Designing a minibinder for a DUF3305 domain

How can a small helical protein cover greasy side chains that lie among charged ones? That is the problem posed by this site on the DUF3305 domain-containing protein from Betaproteobacteria, where leucines and aromatic rings sit between acidic residues. All structures and binding outcomes here come from computer prediction, and none has been measured at the bench.

Target sequence: MAQRPSIEVAVVMRRERLDNRWQPWRWVLHEVVRNEPGFGAEPRLLFRSESEERWLHPGFLVELFRDDAEGYFLNAETPAPCWFVLWRMEEEATVADEPIPRPVVVSLSYHDAGRWLDAQETVEQVPAPPEVVEWMLAFVQEHYVPEPRKRKRPESFKQLEDRFGNPVSITTEKKYGGGGS

Starting binder, 64 residues: QPPSRRSRRMRLLFLQLRIFIKLARQKIRRYGRYMSEEERRRIEEEIERFLEFLEKFLEREEEQ

Predicted starting complex, target first:
């Protein structure tokens, strides 16, 4: 925990009016911002108008894991690096008169997003700010090692692996909120 | 046989595009009531064709 780089963020979800009588409103991810102690622990309404509501959800830890460096690399190499947010609707109302969406986990990893989408979760993205992109890139530069060319041969000659104690499926352990992989 | 540098870059590109397309398809499904059923169907068919094209391209690159 203290060894992994991390930032804490808050998630803003937006409820917007639609011109549709069967579904007059919908929820979308609006933004991800740095968390602040003054935000507290509970969702709170930031803004309400005739056409929208904005709700702040504080306290999501975003960690960088060495074994997922490729996931961050894929994100950082796009023209528009982004946060990925998994969210779900509440089963029953808690802080508002009706259920609101709850962000569950935030990640910078394309592989996390892929696993969540394959598991049929609701995933959205919003742009990550430049300082986060630089932070992520520094981590990638330090820890991402694509398979080198000189290790090309099929493992029929060099079977070092397999076996070092931790199974290769360790990546299934690093997911914080998804648990699904 | 490790892939060439160009082939590795192509694999990474298609992984990015795969996630992009999956996000787009999910968005269309979430907004389906907002779009006409015909418009939704056409968009989903185009996305499906593009995704199949990318998957076939990736398979050919991996056969080498």
């Amino acid at each position: 925990m203290a060894q992994r780089p991390s930032i804490e963020v808050a998630v803003v979800m937006r409820r917007e009016r639609l011109d549709n009588r069967w579904q007059p409103w919908r929820w979308v991810l609006h933004e991800v911002v740095r968390n602040e102690p003054g935000f507290g622990a509970e969702p709170r309404l930031l803004f309400r108008s005739e056409s929208e509501e904005r709700w702040l959800h504080p306290g999501f830890l975003v960690e960088l894991f060495r074994d997922d460096a490729e996931g961050y690399f894929l994100n950082a190499e796009t023209p528009a690096p982004c946060w990925f947010v998994l969210w779900r609707m509440e089963e029953e109302a808690t802080v508002a008169d009706e259920p609101i969406p709850r962000p569950v986990v935030v990640s910078l990893s394309y592989h996390d997003a892929g696993r969540w989408l394959d598991a049929q979760e609701t995933v959205e993205q919003v742009p990550a700010p430049p300082e986060v992109v630089e932070w992520m890139l520094a981590f990638v530069q330090e820890h991402y090692v694509p398979e080198p060319r000189k290790r090309k041969r099929p493992e029929s000659f060099k079977q070092l692996e397999d076996r070092f104690g931790n199974p290769v499926s360790i990546t299934t352990e690093k997911k914080y909120g998804g648990g699904g992989s | 046989q490790p892939p060439s540098r160009r082939s590795r870059r192509m694999r990474l590109l298609f992984l990015q595009l795969r996630i992009f397309i999956k996000l787009a398809r999910q968005k269309i499904r979430r907004y389906g009531r907002y779009m006409s059923e015909e418009e939704r169907r056409r968009i989903e068919e185009e996305i499906e064709r593009f995704l199949e094209f990318l998957e076939k391209f990736l398979e050919r690159e991996e056969e080498q």

The binder's first helix makes the starting contacts. Its L12, L15, Q16, I19 and L23 lie across a patch formed by the target's F73, L74, Y110, L117 and V123, while its R11, R18 and K22 pair with the target's E70 and D118. Farther along, binder Y31 rests on target R26 and V28. Each design is made from the current lead, initially this sequence, and compared with it.

1. What do L12R, K22G, Y31H and Y34F do to the binder's predicted affinity for the target? Nothing meaningful; it holds steady. The binder settles differently, with R12 still against target F73 and L74 and now reaching E147 and the backbone of P146. G22 gives up lysine's salt bridge to target D118, H31 hydrogen-bonds to target R26, and F34 keeps target N20 but loses L18. Gains and losses may cancel, and the starting binder remains the lead.

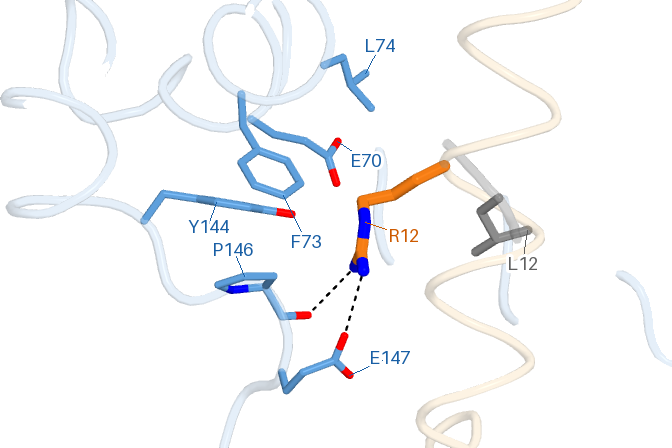
L12R near target F73, L74 and E147, with the old binder laid onto the new pose; old side chains are gray, new ones orange and target residues blue. Throughout, dashed lines are the polar contacts of just the one model drawn; only those that persist from model to model count as bonds in the text.

2. Does the I19V, F20Q variant enhance modelled binding? Yes, it enhances it. Midway along the first helix, the smaller V19 keeps isoleucine's contact with target Y110. Binder F20 had no stable partner, whereas Q20 hydrogen-bonds to target Y110 and Q125, and the binder repositions so that its L23 also meets Q125. An amide can donate and accept hydrogen bonds, which plausibly suits these polar groups better than a phenyl ring, though neither mutation is tested alone. Both carry forward into the new lead.

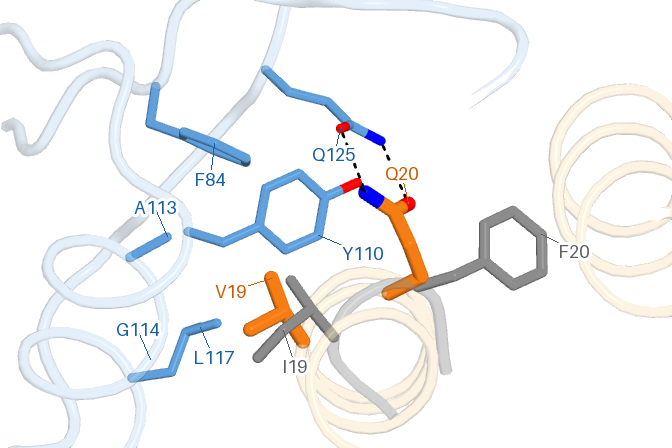
I19V and F20Q beside target Y110, L117 and Q125.

3. Can R5E with Q16N be regarded as beneficial for engaging the target? No, the pair is predicted to be inconsequential. Binder position 5 makes no lasting contact with either charge. The shorter N16 still touches target Y110 but loses glutamine's hydrogen bond to the L74 backbone and its contact with L74 and T78. That bond appears dispensable, and the lead is unchanged.

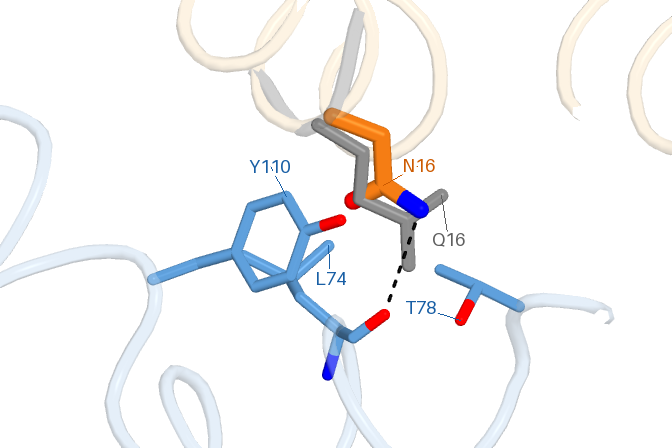
Q16N near target L74, T78 and Y110, with the old binder laid onto the new pose.

4. Is predicted binding gained or reduced with R5E and R8E? Neither; it is unchanged. Binder E5 again finds no partner. R8 had a salt bridge with target E147, and in a somewhat altered placement E8 lies near the like charge of target E70. That looks unfavorable, so perhaps charges near the helix's beginning matter little. Neither mutation is kept.

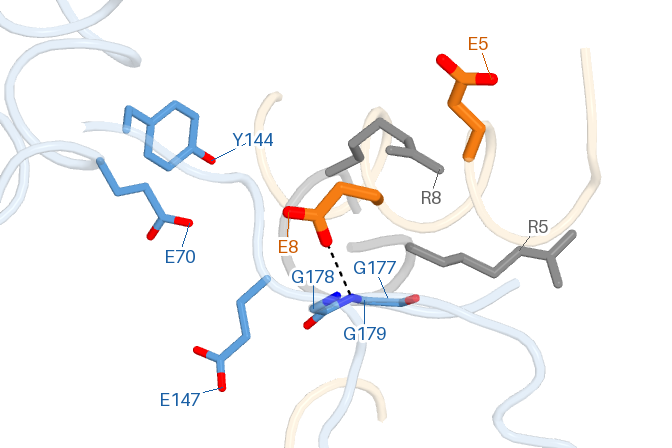
R8E and R5E with target E70, Y144 and E147, the old binder laid onto the new pose.

5. What do R11Y, L12S, Y34R and F53H do to computed affinity? Very little, so the lead stays. Binder Y11 loses the salt bridge to target E70, and the small S12 only grazes F73 and L74, which leucine covered. R34 largely withdraws from target N20 and Q23, and H53, on the second helix, leaves target P79. Binder Q16 gains a hydrogen bond to target E77, but the contacts do not really explain why so much loss is tolerated.

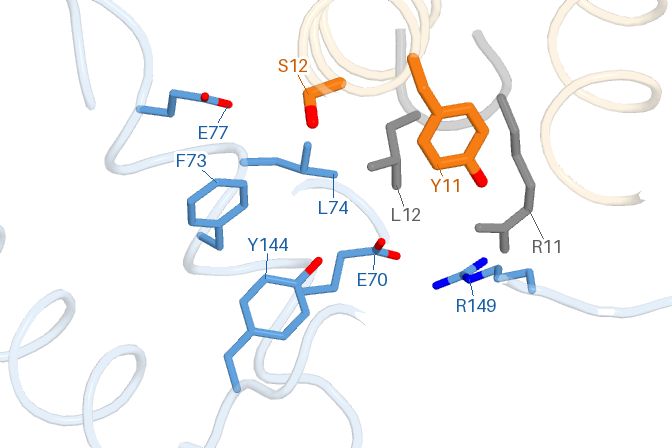
L12S and R11Y beside target E70, F73, L74 and R149.

6. Does the Q16I, Q20E, K22R, K27H variant enhance predicted binding? No, it is unaltered. Binder I16 cannot make glutamine's side-chain hydrogen bond but still covers target L74, T78 and Y110. E20 preserves the bonds to target Y110 and Q125, and R22 keeps the D118 salt bridge while adding a bond to the L117 backbone. H27 drops a marginal contact with target E124. The replacements mostly seem to do the old jobs, and none is adopted.

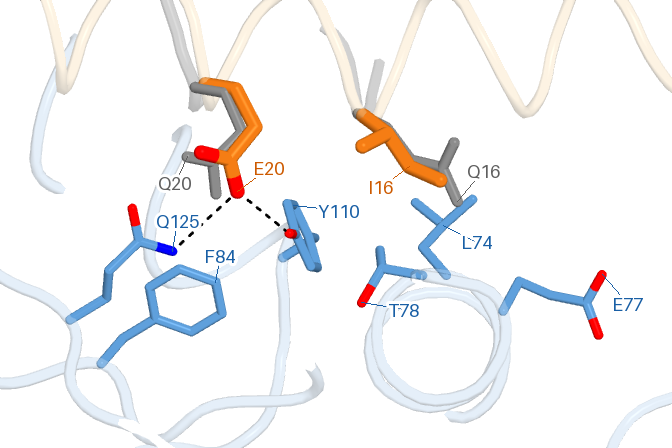
Q16I and Q20E among target L74, T78, Y110 and Q125.

7. Can R8Q, R18A, V19S and F53M be regarded as beneficial? No, together they are predicted to be strongly detrimental, and the binder can no longer be placed reliably. In the lead, R8 and R18 pair with target E147 and D118, V19 lies against Y110, and F53 touches P79. Positions 8 and 53 have already tolerated changes, so suspicion falls on the lost charge at 18 and on putting a polar serine in valine's nonpolar spot. The four cannot be separated, and all are discarded.

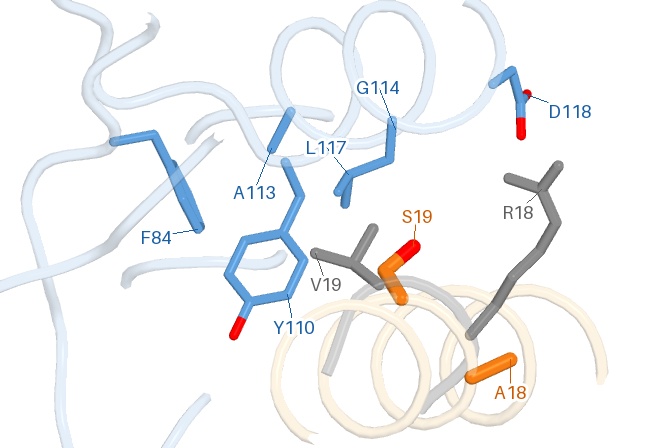
V19S and R18A near target Y110, L117 and D118, with the variant laid onto the earlier design's pose.

8. Is modelled binding gained or reduced with R5E and Q16I? Neither, and the lead stands. Binder E5 stays clear of the target, while I16 covers target L74, T78 and Y110 without bonding to the backbone. Binder Y31 also regains contact with target V28. Position 16 seems to accept a nonpolar side chain as readily as an amide.

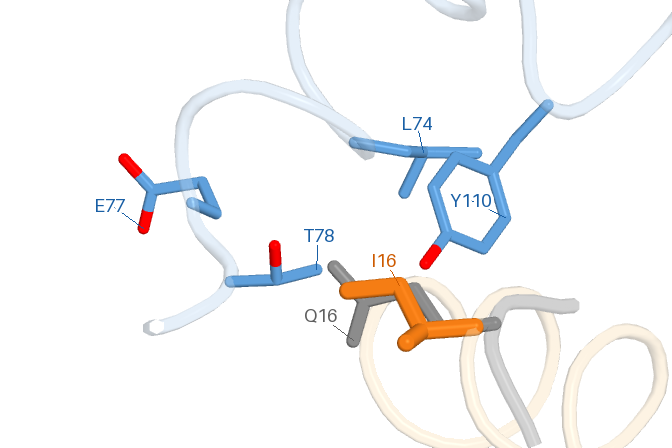
Q16I beside target L74, E77, T78 and Y110.

9. What do R11H, V19R, Y34H and E46D do to predicted affinity? They lower it sharply, leaving no trustworthy model of the complex, and are dropped. In the lead, R11 pairs with target E70, Y34 meets target N20 and Q23, and E46 only brushes Q125. Positions 11 and 34 changed harmlessly in design 5, which points toward V19R, a long, charged side chain where valine sat against target Y110. Both sharp falls so far replace V19 with something polar, though neither isolates it.

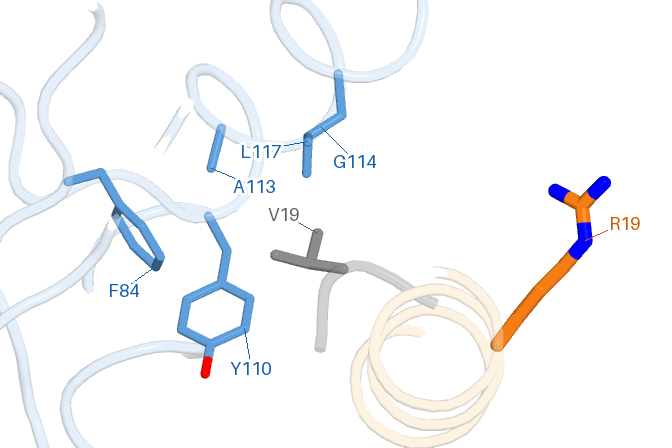
V19R near target F84, Y110 and L117, with the variant laid onto the earlier design's pose.

10. Does the S4A, E46T variant enhance computed binding? Yes, it does, and it becomes the lead with both mutations. Binder position 4 has no regular partner before or after, T46 loses glutamate's faint contact with target Q125, and the salt bridge from binder R18 to target D118 disappears. The contacts do not account for the gain. Alanine may steady the first helix, or removing a negative charge may help near an acidic surface, but both ideas are conjecture.

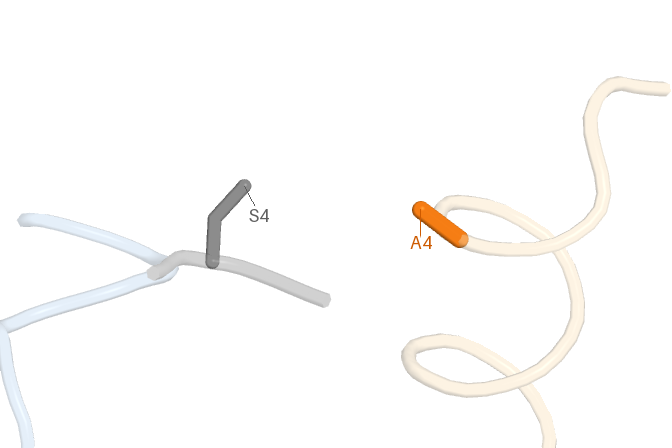
S4A, with the old binder laid onto the new pose and no target residue close enough to be drawn.

11. Can R8I with Q64N be regarded as beneficial? No, the model finds it inconsequential. In the current lead, R8 only skims target P146 and the terminal Q64 only skims K150; neither replacement holds a contact. Binder R33 also loses a hydrogen bond to target Q23. These fringes apparently contribute little, and the lead is retained.

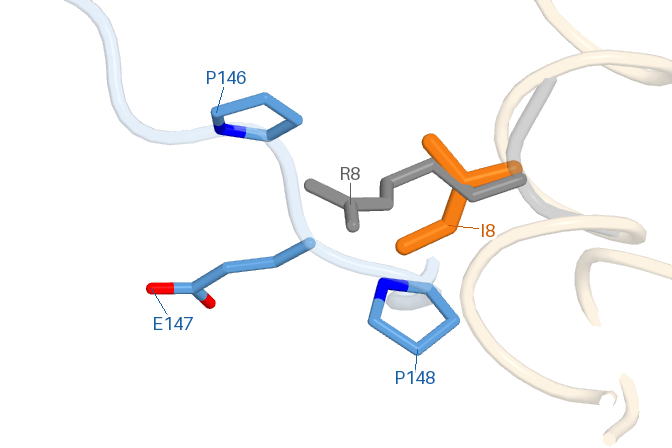
R8I near target P146, E147 and P148.

12. Is predicted binding gained or reduced with R8K, L15K, L23F and E63A? Gained, and all four pass into the new lead. Binder L23 touched target L117, V123 and Q125; the larger F23 keeps these and extends to F84, A113 and E124. K15 retains leucine's contact with target L74, as lysine's hydrocarbon stem allows, and takes over the E70 salt bridge from binder R11. Binder R25 now pairs with target D118. K8 sits near the like charge of target R149, and A63 remains peripheral. Fuller packing at 23 and lysine's dual role at 15 are the likeliest causes, though neither is isolated.

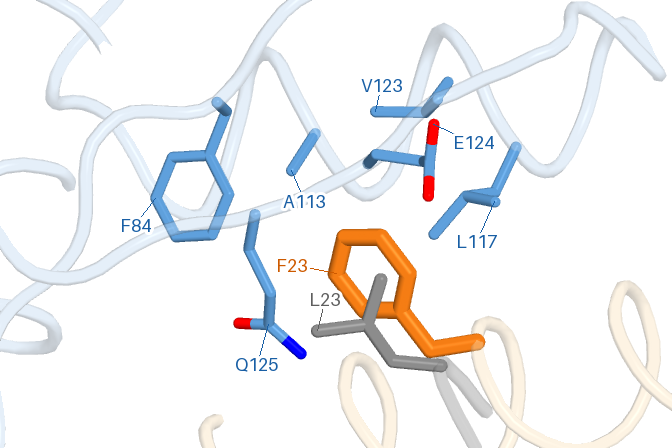
L23F among target F84, A113, L117, V123, E124 and Q125.

13. What do L12H and Q16I do to modelled affinity? Nothing of note. Binder H12 stays against target F73 and L74, trading leucine's contact with E77 for a hydrogen bond to Y144. I16 once more keeps glutamine's neighbors without its bond to the target's L74 backbone. The exchange looks even, and the lead is unchanged.

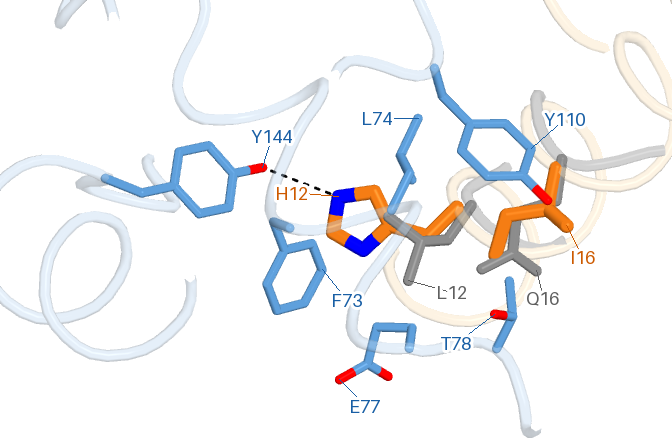
Q16I and L12H beside target F73, L74, Y110 and Y144.

14. Does the L12H, L13M variant enhance predicted binding? No, it is unaltered and the lead holds. Binder H12 repeats its contacts with target F73, L74 and Y144, while position 13 engages the target as neither leucine nor methionine. With arginine and serine also tolerated earlier, position 12 appears permissive despite its greasy neighbors.

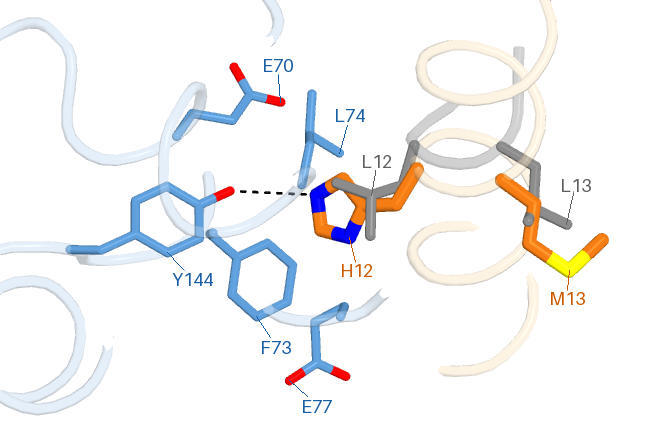
L12H and L13M with target F73, L74, E77 and Y144.

15. Can Y31R with F53L be regarded as beneficial? No, it is predicted to be detrimental and is not kept. Binder Y31 lay against target R26, but R31 finds no lasting partner, and the binder moves so that its R33 meets target W22. Position 53 is out of contact both before and after. A ring, including histidine in design 1, can lie against the target's arginine, whereas another arginine may be repelled. An effect of F53L on the binder's own fold cannot be excluded.

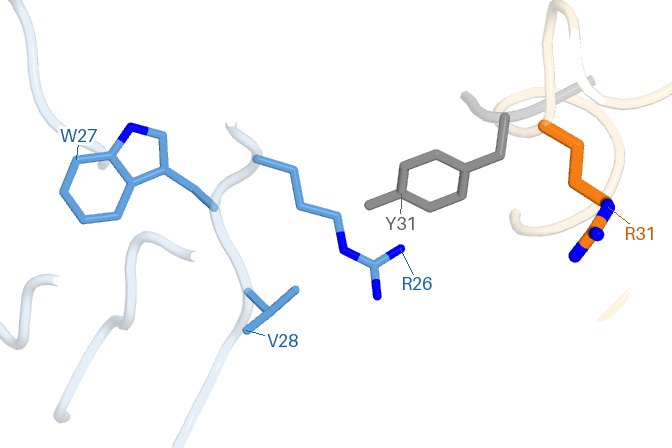
Y31R near target R26, W27 and V28.

16. Is computed binding gained or reduced with R11E and L12I? Reduced, so the lead stays. Binder R11, by now paired with target E147, becomes a glutamate with no stable contact. I12 keeps target F73 and L74 but loses E77, and binder R25 lets go of target D118. Since tyrosine was tolerated at 11 in an earlier lead, placing an acid near target E70 and E147 may matter more than losing arginine. Isoleucine, a poorer helix former than leucine, could also contribute.

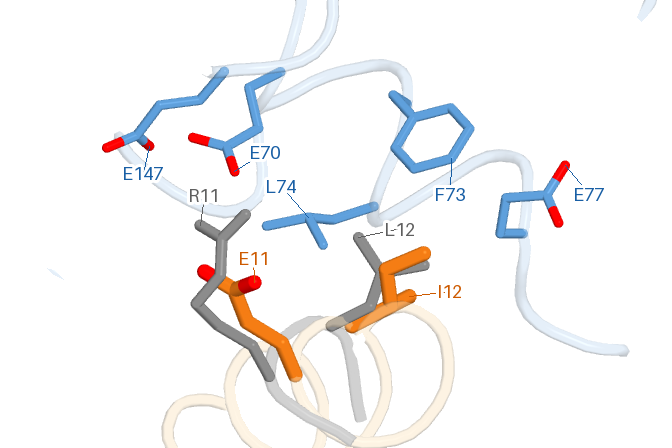
L12I and R11E near target E70, F73, L74 and E147.

The best design overall is design 12, which carries S4A, R8K, L15K, I19V, F20Q, L23F, E46T and E63A. Its modelled interface is confident, and it is predicted to bind far better than the starting binder.

Final sequence: QPPARRSKRMRLLFKQLRVQIKFARQKIRRYGRYMSEEERRRIEETIERFLEFLEKFLEREEAQ

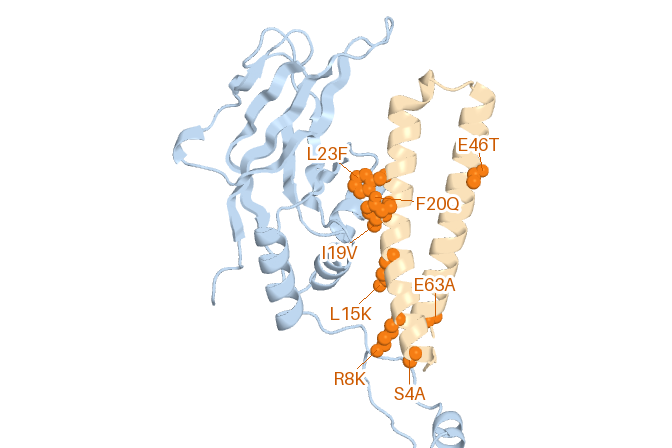
The final complex, with the target pale blue, the binder pale orange and side chains that differ from the start as orange spheres.

What does this target want from a binder? The predictions favor a helix anchored through its middle: a compact nonpolar residue at 19 against target Y110, a hydrogen-bonding residue at 20 for Y110 and Q125, and a large hydrophobic ring at 23 among F84, A113, L117 and V123. Around these they favor lysine at 15 to span target L74 and E70, basic residues at 11, 22 and 25 facing E147 and D118, and a ring at 31 against target R26. Binder positions 5, 8, 12 and 16 accept varied chemistry, and no single salt bridge appears essential. With the caution that these changes always came with others, the predictions argue against serine or arginine at 19, arginine at 31 and glutamate at 11.